# Mutating a nanobody against a Faecalibacterium alanine racemase

The starting design was a 125-residue nanobody modelled against an alanine racemase sequence from Faecalibacterium, possibly a single domain of the enzyme. Every structure and binding effect described here was computed, and none was measured.

Target: MGSVLQVIGIMPLKKNVPHPRTADWKLKTCPECGRECWYQTNNAKLVLRVNPDMKFVCSECALKAGRN

Starting nanobody: DVQLVESGGGLVQPGGSLRLSCAASGRTSSIVYSGWFRQAPGKEREFVVAIFWNGITNDAVSLEGRFTISRDNAKNTVYLQINSLRPEDTAVYYCASATNIIIDGLRTPEGYDYWGQGTLVTVSS

Co-folded model of the target and the binder:
Amino acid sequence: MGSVLQVIGIMPLKKNVPHPRTADWKLKTCPECGRECWYQTNNAKLVLRVNPDMKFVCSECALKAGRN
Amino acid sequence: DVQLVESGGGLVQPGGSLRLSCAASGRTSSIVYSGWFRQAPGKEREFVVAIFWNGITNDAVSLEGRFTISRDNAKNTVYLQINSLRPEDTAVYYCASATNIIIDGLRTPEGYDYWGQGTLVTVSS
């Protein structure tokens, strides 16, 4: 019966962080709102090992979702 | 809310080992990862290691594997095993936990929601 916990990964918005801090950041769009986000590839690989079905959204959409 | 309480700090000799404990209470089922930071005098908090709810770990590369995180889910307790202690490991060690994954915050204080009070580790000469 897996976890009842619904966990999402939060991506920083490009407008808030205009330049990547390391070479492994890639641009992605938020699937909920379409805004450009940074997807830090090495951290994303780690998170996907934890939950292969992890959904990634921007911080504003994560706040709006309101689910734990 | 989640409350975290560290224990196990103290005075140790170089080359020794120490195990710190972090007992969690409250809404512990909402925790998705827990970790350890340390803060030496005059320095910023530094990431040490973290563990996800399924046991996968995230280690600080600069610490050369001397720090091992583990968890006892029955006791809601996370441990930090520190081996081959050096004087530069002297610091206040903080337990932290998170209920959300902020992808660029896994190794920074901003990625963690709850914090313990800290436990002091002093490595003598």

Residues are numbered sequentially along each chain, without an antibody numbering scheme. In CDR3, the binder's I101 and I103 formed backbone hydrogen bonds with the target's strand residue I10, while I102 lay against it. I103 also reached target M11, Y39, N43, A44 and F56, and the binder's D104 rested on target P12 and W25. In CDR2, F52, W53, N54, I56 and N58 covered the target helix bearing L46, R49 and V50. Each variant was built on, and compared with, the best design so far, called the incumbent.

## F52Y

The F52Y variant looked like a worse binder than the incumbent in the prediction. The binder's F52 had rested on target L46 and V50, whereas the variant could not be placed reliably. The added hydroxyl may have suited this nonpolar surface poorly.

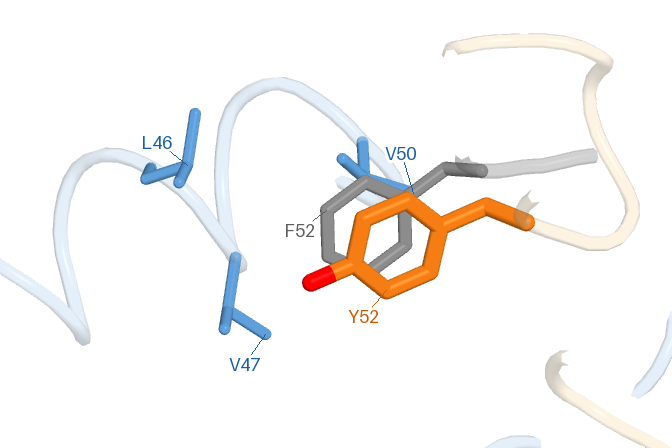
F52Y beside target L46, V47 and V50, with the old side chain gray, the new one orange and target residues blue. In every panel, a dashed line is a polar contact in that particular model; the text follows the consensus of the predictions, so the two can differ.

## I102L

With I102L made, the nanobody was predicted to bind better, and this variant became the incumbent. Both side chains lay against target I10, so the contacts did not explain the gain. Leucine branches farther from the backbone and perhaps fitted its neighbour more comfortably.

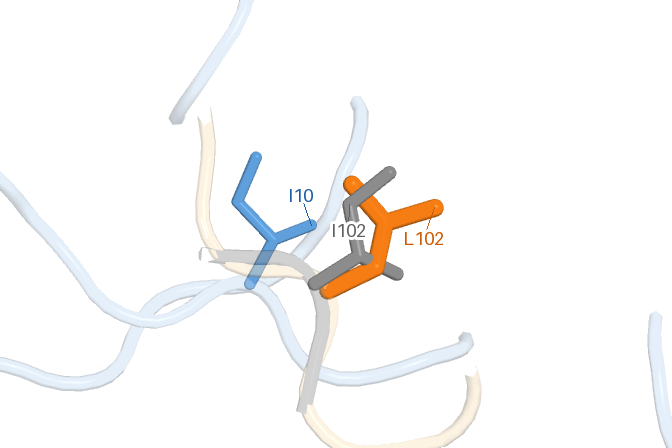
I102L next to target I10.

## L102V

Swapped into the incumbent, L102V impaired predicted binding. Valine still met target I10, but the binder's I101 lost contact with target G9. A shorter, beta-branched side chain may have seated the loop less well.

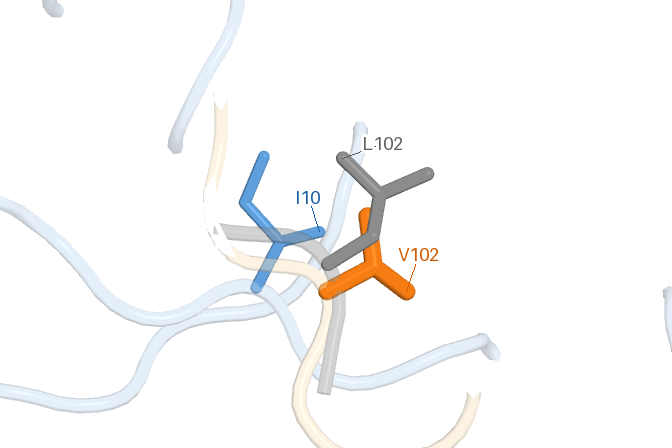
L102V next to target I10.

## S30W and V32E

With S30W and V32E, the modelled complex seemed far more loosely bound, and its geometry was uncertain. In CDR1, S30 had made no lasting contact, while V32 had touched target L5 and V7. Either the new bulk or a charge beside nonpolar residues could have been responsible.

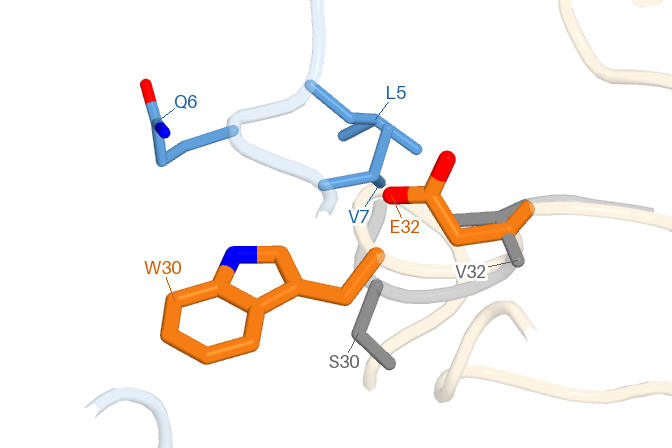
S30W and V32E, laid onto the earlier pose, near target L5, Q6 and V7.

## D104T

D104T seemed to enhance predicted affinity greatly and was carried forward. In the incumbent, aspartate had contacted target P12 and W25 and formed a salt bridge with R21. Threonine kept the first two contacts and added target W38, while the binder's E110 took over the salt bridge and I101 lost target G9. A small, uncharged side chain with a methyl group plausibly suited these rings better than a carboxylate.

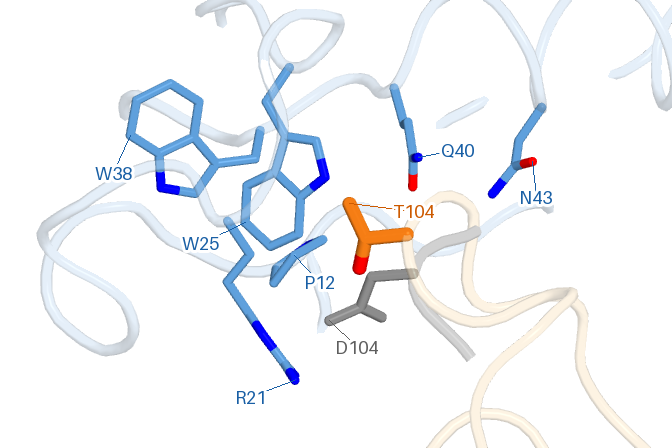
D104T among target P12, R21, W25 and W38.

## L102A

Versus the incumbent, L102A was predicted to bind far worse. Alanine only grazed target I10, which leucine had covered. The binder's T104 gained target Y39 and Q40, but V32 and W53 lost target V7, and the E110 salt bridge disappeared. As with valine, a shorter side chain apparently supported the interface less well.

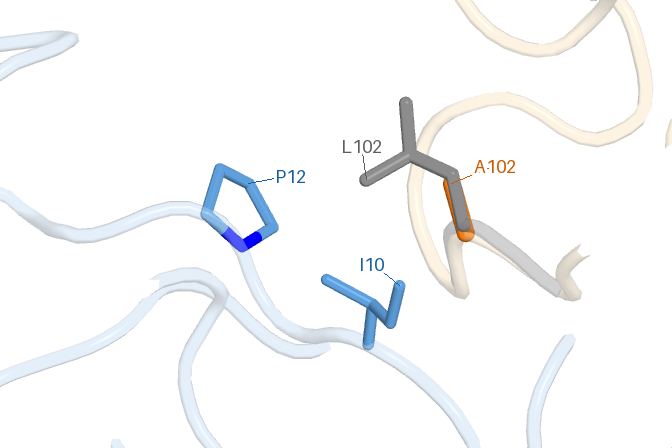
L102A near target I10 and P12.

## S34T

The S34T variant looked like neither a better nor a worse binder in the model, so the incumbent stood. Neither serine nor threonine made sustained contact with the target, although the binder's W53 shifted from target V7 to V4.

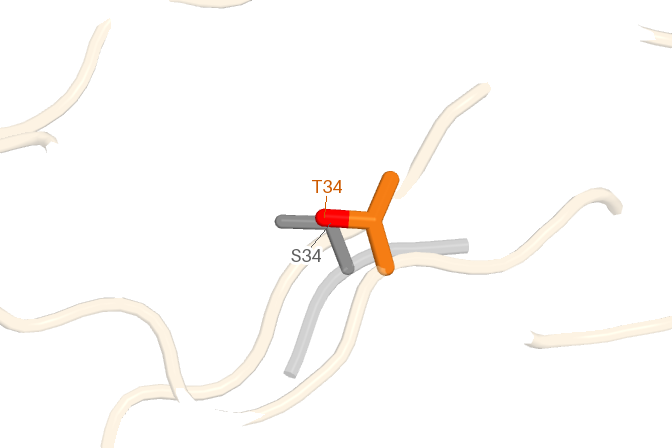
S34T, with no target residue close enough to be drawn.

## I103Y

Once I103Y was made, the nanobody was expected to bind far worse. Isoleucine had nestled among target M11, N43, A44, V47 and F56, with its backbone hydrogen-bonded to I10 and N43. The variant had no dependable placement, suggesting that a large ring with a polar tip did not fit this pocket.

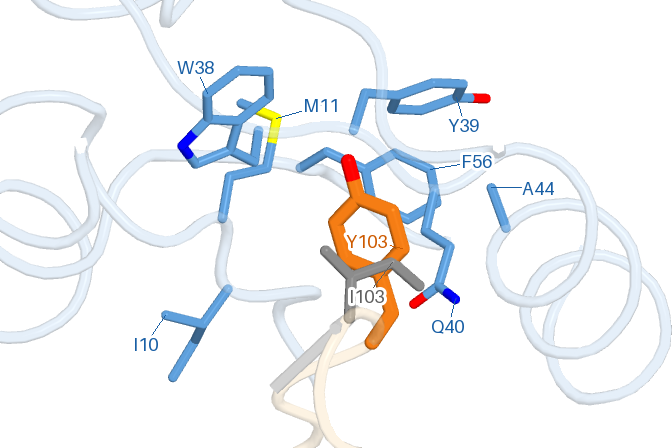
I103Y among target I10, M11, Y39, A44 and F56.

## F52L and L106G

Introduced together, F52L and L106G severely impaired predicted binding. The binder's F52 had covered target L46, V47 and V50, and L106 had leaned on target N43. Both mutations removed nonpolar surface along the same helix, but no trustworthy complex emerged, and their effects could not be separated.

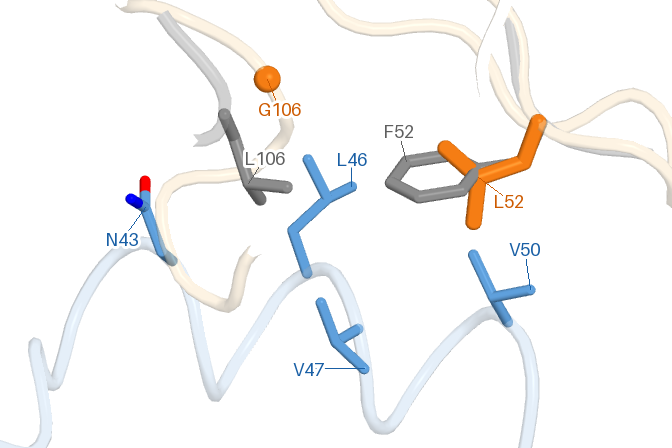
F52L and L106G, laid onto the earlier pose, beside target N43, L46, V47 and V50.

## I103R and L106R

With I103R and L106R, the computed complex seemed much more weakly held and had no well-defined arrangement. Long, charged side chains replaced both the pocket residue and the leucine on target N43. Burying arginine in the largely nonpolar pocket would probably be costly, though neither mutation was tested alone.

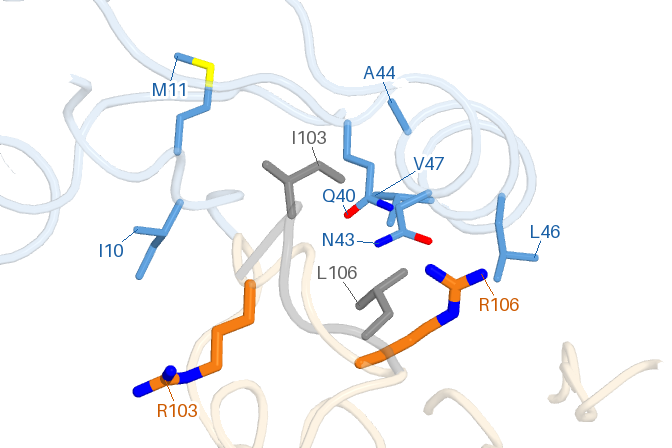
I103R and L106R, laid onto the earlier pose, near target I10, M11, N43 and A44.

## N54D

N54D seemed to diminish predicted affinity sharply. The binder's asparagine had touched target V50 and hydrogen-bonded to its backbone. The variant docked differently, with aspartate against target P12 and hydrogen-bonded to S59 and the L13 backbone. A negative charge may have been unwelcome near the backbone carbonyl of V50.

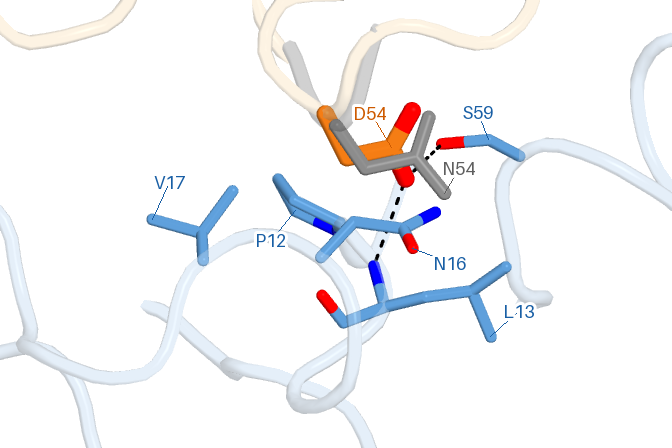
N54D, with the old binder laid onto the new pose, near target P12, L13 and S59.

## T104P

Against the incumbent, T104P bound far worse in the prediction. Proline kept target P12 and W25 but lost W38, and the binder's I103 gained target G9 while losing M11, N43 and A44 as packing partners. Proline's constrained backbone may have pulled this neighbour partly out of its pocket.

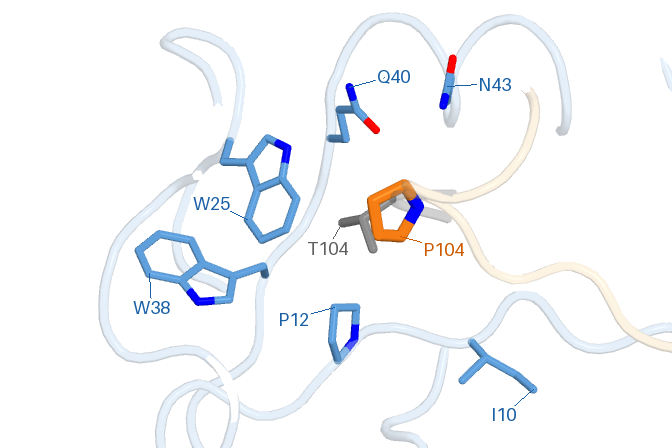
T104P near target P12, W25, W38 and N43.

## I101Y

The I101Y variant looked like a far worse binder in the model. Isoleucine had touched target V7 and paired with the I10 backbone, whereas the tyrosine variant could not be positioned with confidence. The ring may have been too bulky for the two backbones to meet.

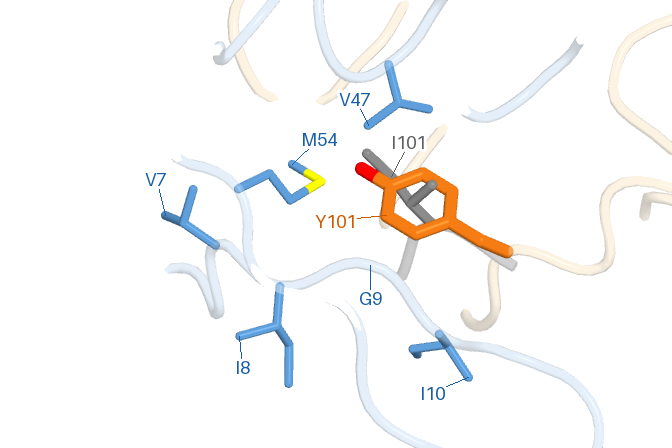
I101Y near target V7, G9, I10 and V47.

## F52I

With F52I made, the nanobody was predicted to bind much worse. Phenylalanine had spanned target L46, V47 and V50, and its replacement left the binding mode unresolved. Since isoleucine is also nonpolar, the breadth and flatness of the ring probably mattered.

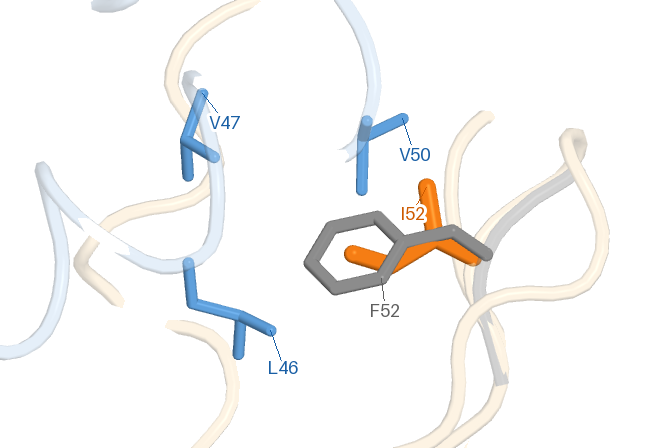
F52I, laid onto the earlier pose, beside target L46, V47 and V50.

## T104G

Placed in the incumbent, T104G greatly impaired computed binding. Glycine gave up target P12, W25 and W38, making only a backbone hydrogen bond to N43. The binder's I103 lost its own bond to that residue and its contact with target M11. New contacts from L102 and I103 to the target strand apparently could not compensate for the missing side chain.

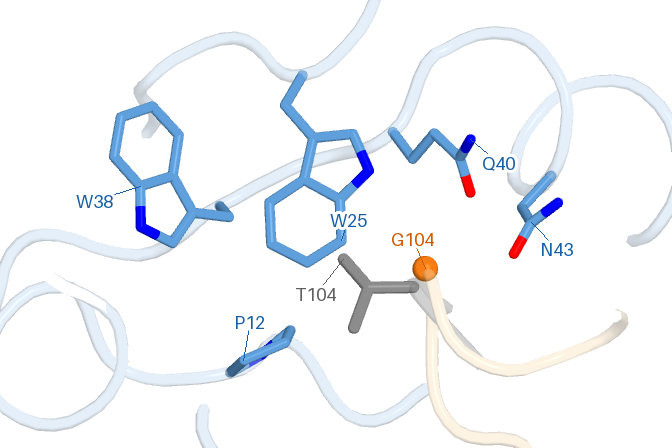
T104G near target P12, W25, W38 and N43.

## S34T and I103L

With S34T and I103L, the modelled complex seemed more tightly bound, and both mutations were carried forward. T34 again made no persistent contact. L103 preserved the backbone bonds to target I10 and N43 and the packing on N43, A44 and F56, exchanging M11 and V47 for Y39. The binder's T104 lost target W38. Because S34T alone had been neutral, the gain probably came from leucine fitting the pocket better.

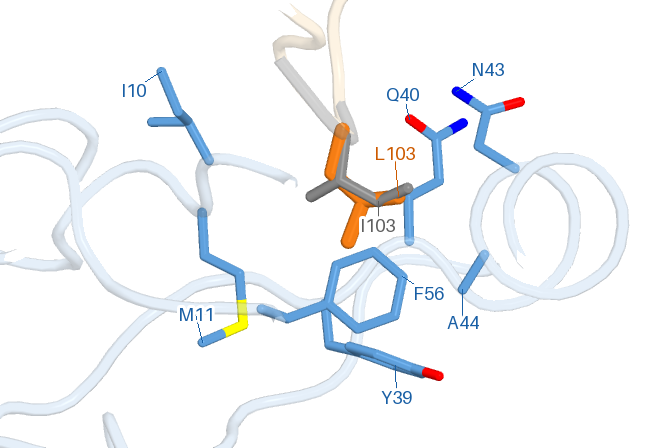
I103L among target I10, M11, Y39, N43, A44 and F56.

## N54S

N54S seemed to leave predicted affinity roughly intact and was not adopted. Serine only brushed target V50, losing asparagine's hydrogen bond to its backbone. That bond therefore appeared dispensable, which suggested that the earlier penalty for aspartate arose from its charge.

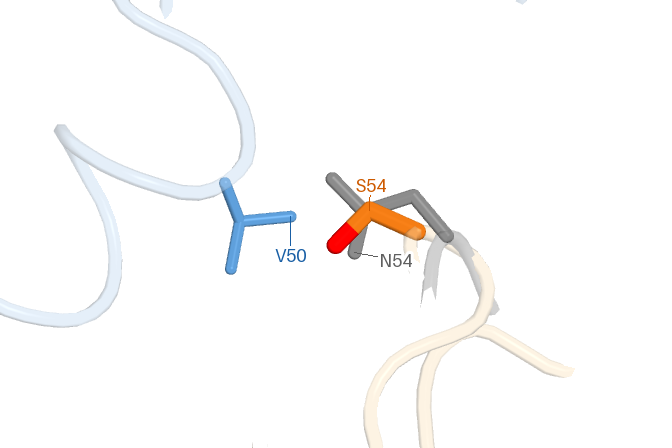
N54S next to target V50.

## T104F

Versus the incumbent, T104F was computed to bind worse. Phenylalanine retained target P12 and W25, added R21 and Q40, and formed a backbone hydrogen bond to Q40, which the binder's L103 now also touched. The extra contacts did not account for the decline, although the large ring may have crowded the site.

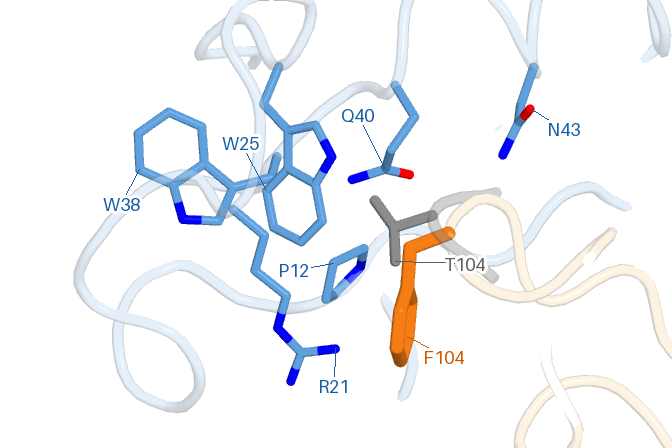
T104F among target P12, R21, W25 and Q40.

## The resulting design and the target's preferences

The best design carried S34T, I102L, I103L and D104T. It was predicted to bind far better than the start, with a confidently modelled interface.

Final nanobody: DVQLVESGGGLVQPGGSLRLSCAASGRTSSIVYTGWFRQAPGKEREFVVAIFWNGITNDAVSLEGRFTISRDNAKNTVYLQINSLRPEDTAVYYCASATNILLTGLRTPEGYDYWGQGTLVTVSS

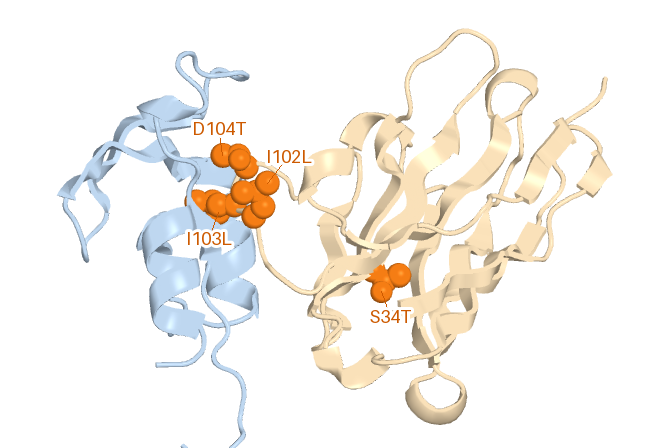
The final complex, with the target pale blue, the binder pale orange and the side chains that differ from the start as orange spheres.

The predictions favored a CDR3 that paired its backbone with target I10 through binder positions 101 and 103 and carried medium-sized aliphatic side chains. Isoleucine was preferred to tyrosine at 101, and leucine to isoleucine or smaller residues at 102. Leucine also appeared best at 103, against target Y39, N43, A44 and F56. At 104, compact, uncharged threonine suited target P12 and W25, leaving the binder's E110 to pair with target R21. L106 remained on target N43, but was never changed alone.

In CDR2, the predictions favored phenylalanine at 52 over target L46 and V50, and a neutral asparagine or serine at 54. They argued against tyrosine or isoleucine at 52, aspartate at 54, tyrosine at 103, and aspartate, proline, glycine or phenylalanine at 104. Less certainly, because these mutations came in pairs, they also disfavored charged residues at 32, 103 and 106.